Reading the interface of a minibinder for phytanoyl-CoA dioxygenase

This site on phytanoyl-CoA dioxygenase (PhyH) from Acetobacteraceae mixes two kinds of chemistry. Its helices and loops display nonpolar side chains, which favor burial, alongside arginines, whose charges need water or a polar partner. A binder has to accommodate both, and the one examined here is an 84-residue minibinder with three helices. All structures and binding outcomes below come from computation, and none has been measured.

Target sequence: MISYAQLQPGRGFEARRAALYYAQRLATPRRFRQLICRALAAAIRRRHGRCGAQGTPEARHAAKALDRDGLAMLEPLFAPPALQSIRAFLRHEPVVGPDGRPAWLEALPQGTRTAAYPLPRVLACPGLIEAINAPAILRIASDYLGCKPTLSSLGIRWSLPSEAQPLETQLFHRDPDDWRFLKLFVYLTDVDERTGPHVFVTGSHRTAATLRARPFSRAALERDYGADRIRMITGPGGTTFIADTHGIHMGMPPVRAPRLVLQVQYSLLPIFAFRYEPVALAARPRALDPYVNRLIAA

Starting binder sequence: MSKEEKDFEEFVKYLNKFYAIADWVEENKDNLSEVDRSVFAYLNGEIDESELSPEAREKAREIQKIQLMFVKYYMKILEYEYIR

The two are predicted to dock like this:
């Protein structure tokens, strides 16, 4: 999560986009947010429809879990051979270094917490753009949003072992990206309790945010939600889940080994805090919806 | 001034009205009247409309008029570029 103090004039905000971003950020009353989410979904649906496969049991199960918990565990997005192909592709790709230039993962400064691959290389991963546009995934997002989703974020990111104190997204927080959105997560490495699992507070997507959001203590969350609602998500490579990350969550810092995660965001709107540079695909799949993918693929 | 520029000015006007209400509530949350507390509990989704007194219901409707105008102009701005 990028803090407001880290945004620079002319690097991702214009005055107009800033007003649109802060409109949704400042509008915290839950009934008002519900009202505007319904209005947005209706307007988008009238122009672009919905998407995804009709009425699948998987989509209905995920819809119930998302409504109740803000989190749904899914069948693996990638079969083991596809996951292996993606890992093999990335094995010899540089990440984005601290200066914005390519860097090897092993050469990053000591204490580096995270490192991401550049979007063009993420999109070049075998089968990835097809998988994140799978009809079942798009149906889950479309049902949750009430309209055809916007794919508004796509990344593959390492979380690295570090002795530094946890910061930002390694502490419990809410994502302030849009009025309503989902994030799909795929573990690309095995993740146990010591290798940086995501932790989600189930049901917290239903409570109102405040203007002065702060990191949440575990003790306060245990009091307010109960320890059984603080869900640590572990599993082998391929573990796939989708969450409303406006709900309270974190990515625990890994202790012993790095963790690699694919993260995909499906939202009502573009994230006005982000600047988008769509990538021209060398071999564009025929079935990609042009509205859904308009921000990431040209 | 263009229609889009006029619509953006209206959007900012209603954004500011809505922010002023929210800011006032935050500054005064420990001293709200019982009516005002119930209005904002309702707007936060903590209670249903049936739990509001007639006075509280009237105040909620006044605030909701501002919210609807905000929605109207927000949607107009988005339609110019982001969801068409």
């Amino acid at each position: 999560m990028i803090s407001y103090a880290q945004l620079q004039p002319g690097r991702g905000f214009e005055a107009r986009r800033a007003a649109l971003y802060y409109a949704q950020r400042l509008a915290t009353p839950r009934r008002f947010r519900q009202l505007i989410c319904r209005a947005l979904a209706a307007a988008i649906r009238r122009r672009h429809g919905r998407c995804g496969a009709q009425g699948t049991p998987e989509a209905r199960h995920a819809a119930k879990a998302l409504d109740r918990d803000g989190l749904a565990m899914l069948e693996p997005l990638f079969a083991p051979p596809a996951l292996q192909s993606i890992r093999a592709f990335l094995r010899h790709e540089p990440v984005v270094g601290p200066d914005g230039r390519p860097a090897w993962l092993e050469a990053l400064p000591q204490g580096t917490r995270t490192a991401a691959y550049p979007l063009p290389r993420v999109l070049a991963c075998p089968g990835l753009i097809e998988a994140i546009n799978a009809p079942a995934i798009l149906r889950i997002a479309s049902d949750y949003l009430g309209c055809k989703p916007t794919l508004s974020s796509l990344g593959i990111r390492w979380s690295l072992p570090s002795e530094a104190q946890p910061l930002e997204t390694q502490l419990f927080h809410r994502d302030p990206d849009d009025w309503r959105f989902l994030k799909l997560f795929v573990y690309l490495t095995d993740v146990d309790e010591r290798t940086g699992p995501h932790v989600f507070v189930t049901g917290s997507h239903r409570t109102a945010a405040t203007l002065r959001a702060r990191p949440f203590s575990r003790a306060a969350l245990e009091r307010d939600y109960g320890a059984d609602r603080i869900r640590m998500i572990t599993g082998p490579g391929g573990t796939t889940f989708i969450a409303d990350t406006h709900g309270i969550h974190m990515g625990m810092p890994p202790v012993r080994a790095p963790r690699l995660v694919l993260q995909v965001q499906y939202s009502l709107l573009p994230i006005f805090a982000f600047r988008y540079e769509p990538v021209a695909l060398a071999a564009r799949p025929r079935a990609l919806d042009p509205y859904v993918n308009r921000l990431i693929a040209a | 001034m263009s229609k889009e520029e006029k619509d953006f000015e209206e959007f900012v006007k209603y954004l500011n009205k809505f922010y002023a209400i929210a800011d006032w509530v935050e500054e005064n949350k420990d001293n709200l009247s019982e009516v005002d507390r119930s209005v904002f509990a309702y707007l936060n989704g903590e209670i249903d409309e049936s739990e509001l007194s007639p006075e509280a219901r009237e105040k909620a409707r006044e605030i909701q008029k501002i919210q609807l105008m905000f929605v109207k102009y927000y949607m107009k701005i988005l339609e110019y570029e982001y969801i068409r």

Each design makes one mutation in the binder and is compared with the current lead, which at first is the starting sequence.

Problem. R84S puts a small polar residue at the binder's C terminus. How does the design fare?

Solution. Predicted binding is essentially unchanged. The arginine makes a backbone hydrogen bond to target H48, whereas serine only grazes target R47 and H48. Neither that bond nor the positive charge appears to matter much, and the starting sequence remains the current lead.

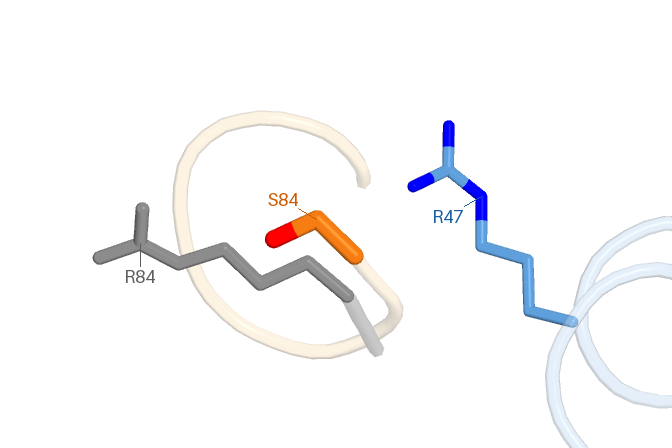
R84S beside target R47, with the old side chain in gray, the new one in orange and target residues in blue. The close-ups each come from a single predicted structure, whose polar contacts are dashed; the text goes by what most predictions agree on, which may be fewer bonds.

Problem. What follows when L68K places a charge in binder helix 3?

Solution. The design is far less likely to bind, by the model. Leucine only brushes target L35, yet with lysine the binder cannot be placed reliably. A charge beside a nonpolar patch may be costly, but so light a contact does not explain so large an effect. Leucine stays.

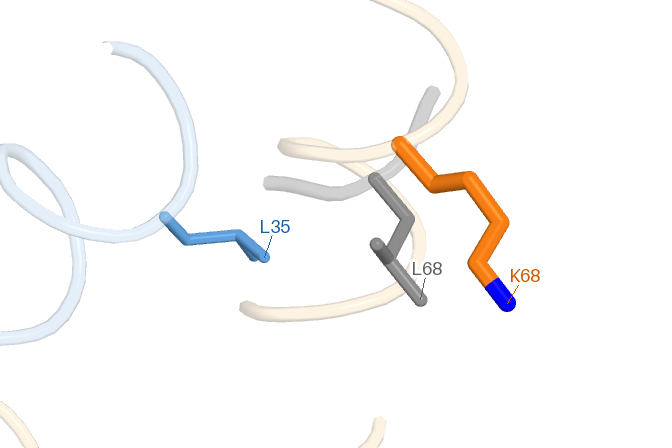
L68K shown with target L35.

Problem. F8V trades a ring for a short branched side chain in binder helix 1. What is the effect?

Solution. Predicted binding is reduced. Phenylalanine rests against target R16 and A19, while valine scarcely reaches R16. A new salt bridge between binder E81 and target R16 apparently cannot replace the lost packing, and the mutation is dropped.

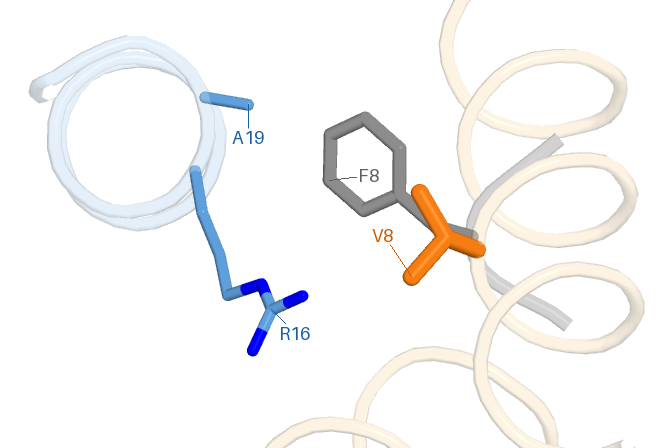
F8V with target R16 and A19.

Problem. How does the model respond to I77E, which adds an acid to binder helix 3?

Solution. This is expected to be a much weaker binder. Isoleucine lies against target L20, and the glutamate design has no dependable bound structure. A plausible cause is the cost of stripping water from a carboxylate next to leucine. The current lead stands.

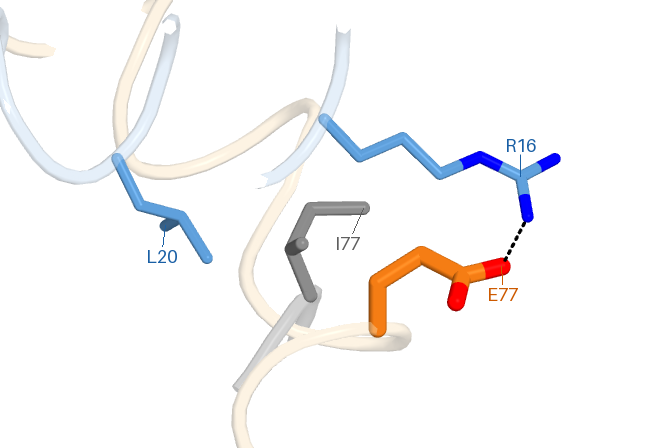
I77E near target R16 and L20.

Problem. D48G removes a side chain from the loop after binder helix 2. Does it matter?

Solution. The design is about as likely to bind as before, by the model. Aspartate forms a salt bridge with target R31, and glycine makes no lasting contact. Water competes for charged groups, which may leave this bridge with little net value. The mutation is not carried forward.

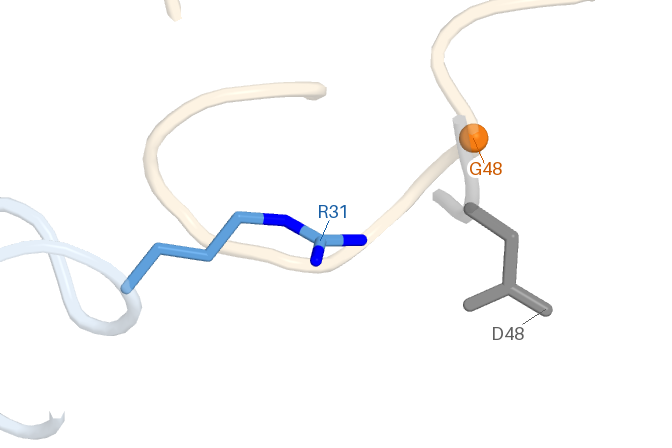
D48G alongside target R31.

Problem. What happens when R84I makes the binder's terminal side chain nonpolar?

Solution. Predicted binding is improved. Isoleucine settles against target I44, and the backbone hydrogen bond moves from target H48 to R47. Binder E81 also gains a salt bridge to target R16, while binder L78 and Y82 leave target F272. Since serine removes the same charge without benefit, the added nonpolar contact is the likelier cause. This design becomes the current lead.

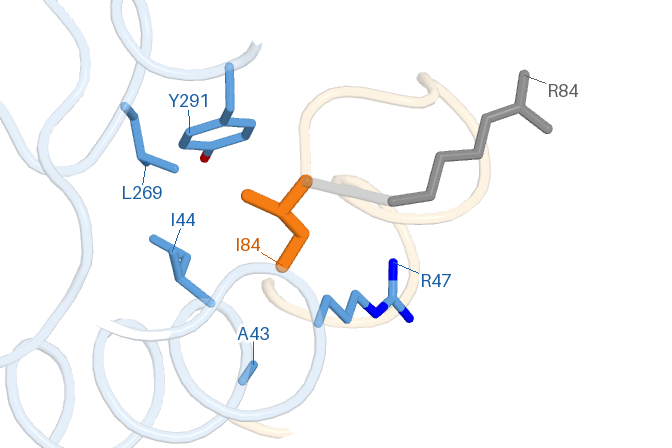
R84I among target A43, I44, R47, L269 and Y291.

Problem. I83K introduces a positive charge in the binder's tail. How does it compare?

Solution. A weaker binder is expected. In the current lead, binder I83 sits on target P270 and F272. Lysine gives up both and merely skims target R47, a like charge. The lost hydrophobic packing probably accounts for the decline, so isoleucine is retained.

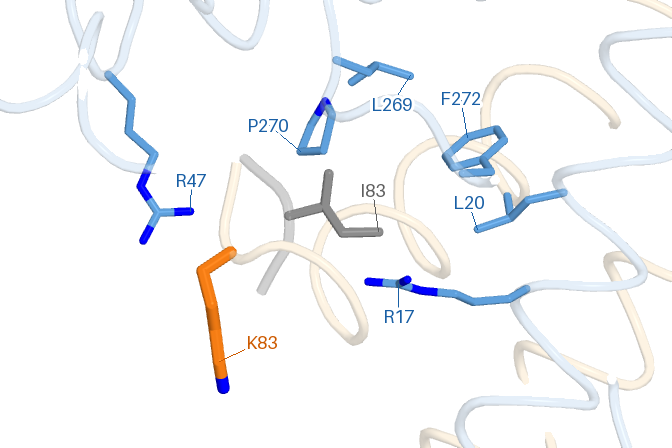
I83K with target residues including R47, P270 and F272.

Problem. What does E81G, near the end of binder helix 3, do to the prediction?

Solution. By the model, the design is more likely to bind. Glutamate leans on target R16 and forms salt bridges with target R16 and R17, but it also lies close to the negative target E14. Glycine has no steady contact. Relief of that repulsion may outweigh the lost bridges, although the contacts cannot settle this. E81G joins R84I in the current lead.

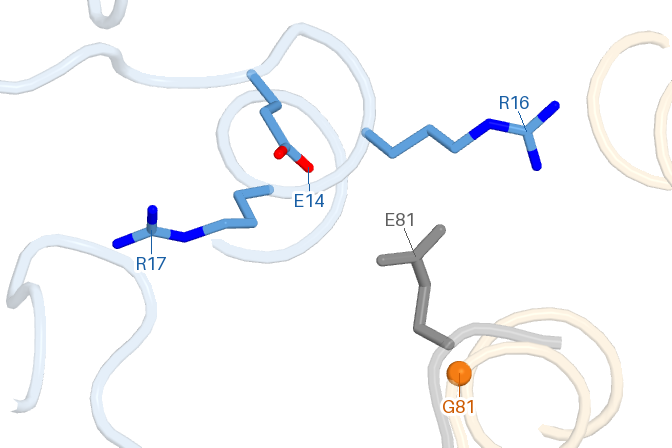
E81G with target E14, R16 and R17.

Problem. M75I exchanges one nonpolar residue for another in binder helix 3. What results?

Solution. Predicted binding is reduced. Methionine touches target L40, while isoleucine reaches target A39, L40 and A43. Meanwhile, binder helix 1 loses contacts with target A23 and L211. The stiffer, branched side chain may shift how the whole binder sits, so that local gains cost contacts elsewhere. Methionine is kept.

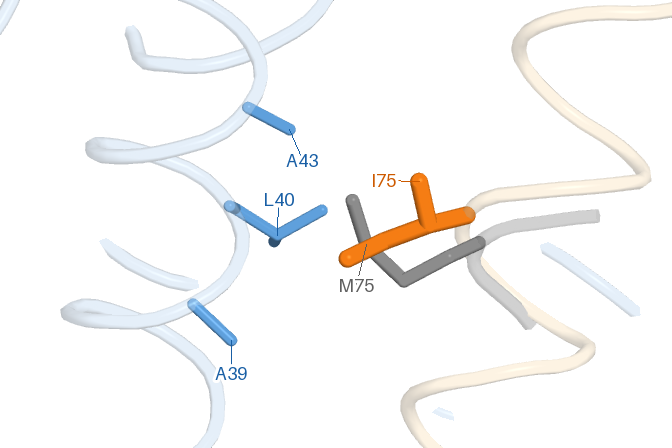
M75I against target A39, L40 and A43.

Problem. How does L68K fare in helix 3 of a binder that now carries E81G and R84I?

Solution. It is expected to be a weaker binder, though the penalty is smaller than before. Here leucine packs against target L35, which lysine hardly meets. Both results suggest that this spot prefers a nonpolar side chain to a positive charge, and the current lead is unchanged.

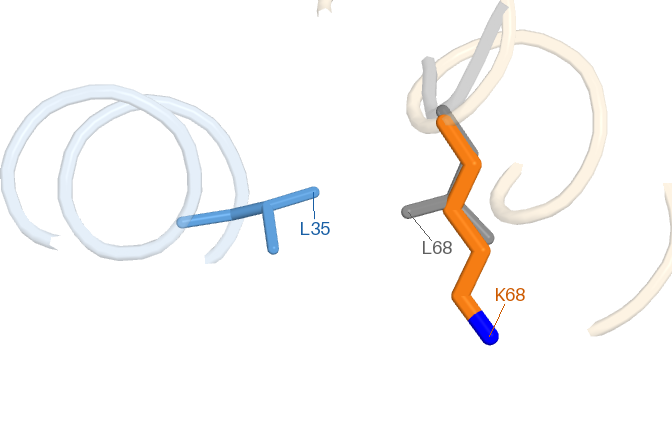
L68K next to target L35.

Problem. E27Q turns an acid into an amide in binder helix 1. Does the prediction move?

Solution. Predicted binding stays about the same. Glutamate's salt bridge to target R212 gives way to a glancing contact. As with binder D48, the ion pair seems dispensable. The current lead keeps its glutamate.

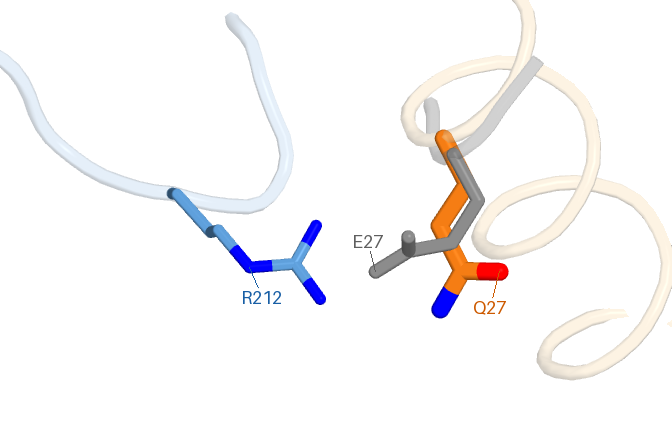
E27Q beside target R212.

Problem. What comes of Y74L, an aromatic-to-aliphatic mutation in binder helix 3?

Solution. The model makes this design less likely to bind. Tyrosine contacts target L20, A23, I36, W179 and L269, and hydrogen bonds to W179. Leucine keeps only the packing against W179. It presumably lacks the reach to fill this space and has no hydroxyl to offer, so tyrosine stays.

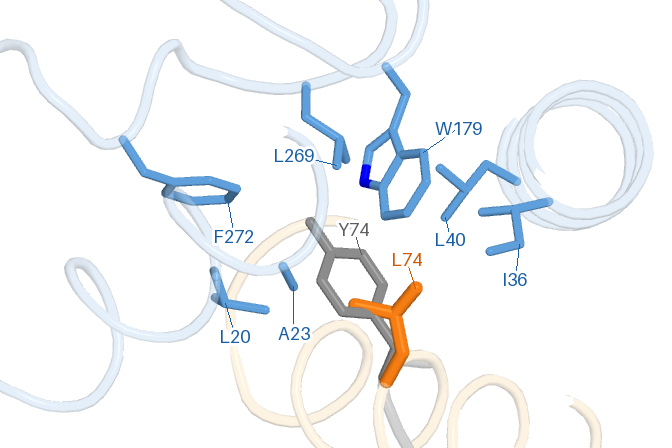
Y74L among target L20, A23, I36, L40, W179, L269 and F272.

Problem. F8H places a smaller, polar ring in binder helix 1. How does that perform?

Solution. Predicted binding is greatly reduced. Histidine still meets target R16 but loses target A19, and other binder residues lose contacts with target A23, L211 and R212. Valine also fails to cover A19, suggesting that this position needs both size and nonpolar character. Phenylalanine remains.

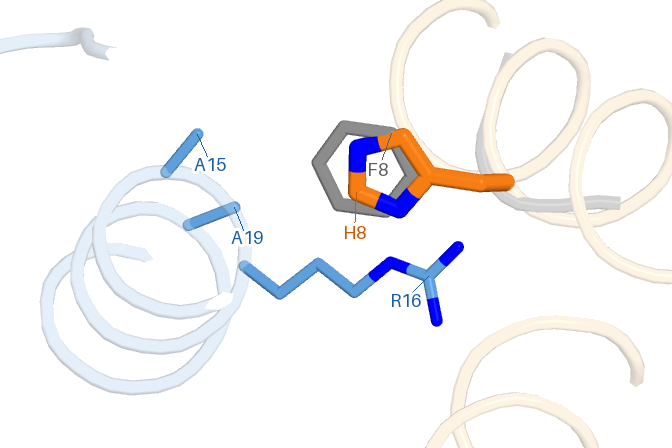
F8H with target A15, R16 and A19.

Problem. What is the effect of F18L, which replaces a ring with leucine in binder helix 1?

Solution. The design is expected to be a stronger binder. Phenylalanine contacts target A27, P29 and F32, whereas leucine contacts target L26 and F32. Binder L15 and Y19 now rest on target Y22, and Y19 hydrogen bonds to its backbone, while contacts with target L211 disappear. The smaller side chain may let the helix seat more favorably. F18L enters the current lead.

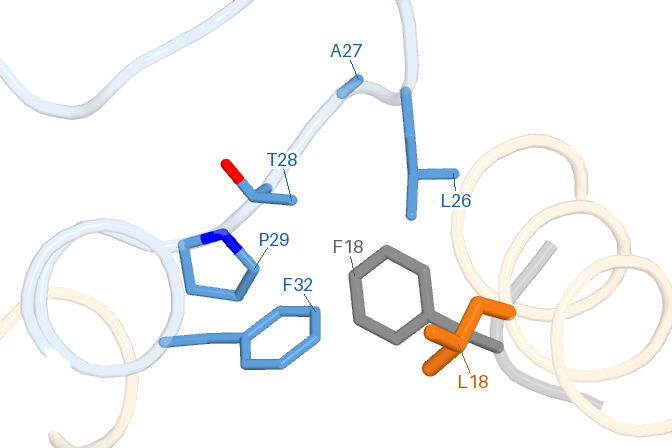
F18L with target L26, A27, T28, P29 and F32.

Problem. Q67I makes a polar position in binder helix 3 nonpolar. What does the model predict?

Solution. It predicts a design far less likely to bind. Glutamine lies against target F32, and isoleucine adds target L35 and I36. However, binder L15 loses target A19 and Y22, and binder N44 loses target A208. As with M75I, a branched residue may gain neighbors at the expense of the overall fit. Glutamine is retained.

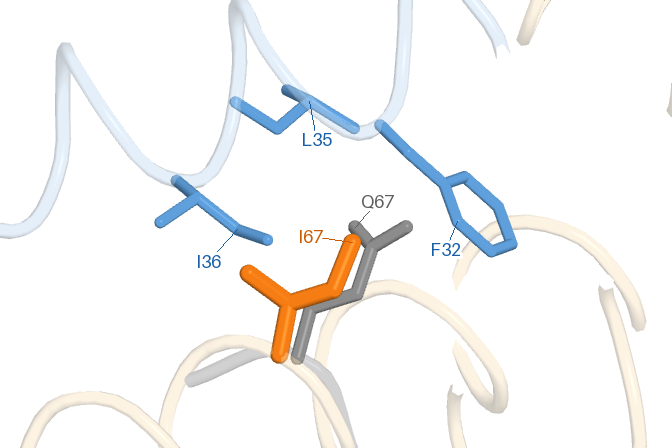
Q67I with target F32, L35 and I36, the old binder overlaid on the new pose.

Problem. How does a negative charge in the binder's tail, from I83E, compare with the current lead?

Solution. Predicted binding is reduced. Isoleucine covers target P270 and F272 and makes a backbone hydrogen bond to target R294. Glutamate has only a backbone hydrogen bond to target H48. Both charges tried here forfeit the same nonpolar patch, which points to packing as the requirement. The mutation is set aside.

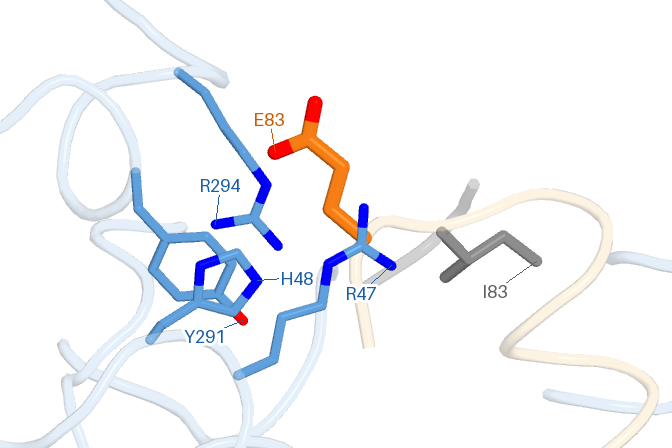
I83E with target R47, H48, Y291 and R294, the old binder superimposed on the new pose.

The best design overall carries F18L, E81G and R84I. It is expected to be a much stronger binder than the starting sequence, and its interface is modelled with confidence.

Final binder sequence: MSKEEKDFEEFVKYLNKLYAIADWVEENKDNLSEVDRSVFAYLNGEIDESELSPEAREKAREIQKIQLMFVKYYMKILEYGYII

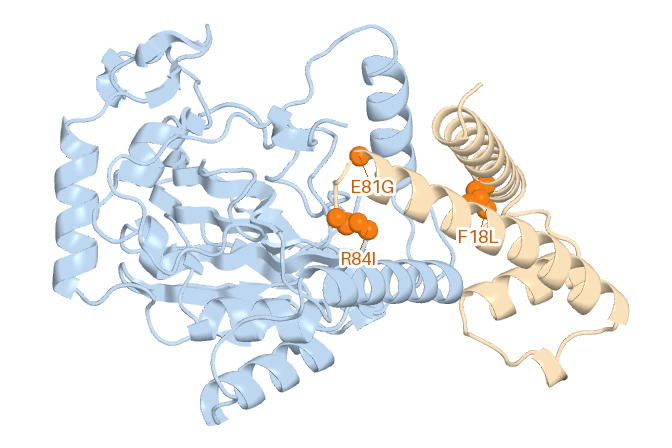
The final complex, with the target in pale blue, the binder in pale orange and the side chains changed by F18L, E81G and R84I as orange spheres.

The predictions favor a broad, mostly nonpolar binding face. In binder helix 1, F8, F11, L15, L18 and Y19 cover target R16, A19, Y22, A23, L26 and F32. Position 8 does best with a large nonpolar ring, while position 18 prefers leucine to phenylalanine. Binder Y42, L43 and I47 hold target R31 through backbone hydrogen bonds, although no mutation tests them.

In binder helix 3, the model favors glutamine at 67, tyrosine at 74 to pack and hydrogen bond with target W179, flexible methionine at 75, and nonpolar residues at 68 and 77. In the tail it favors isoleucine at 83, against target P270 and F272, and at 84, against target I44.

The salt bridges from binder positions 27 and 48 appear optional, and glycine is preferred to glutamate at 81. The predictions argue against lysine at 68, glutamate at 77, either charge at 83, smaller side chains at 8 and 74, and isoleucine at 67 or 75, where extra local packing comes with lost contacts elsewhere.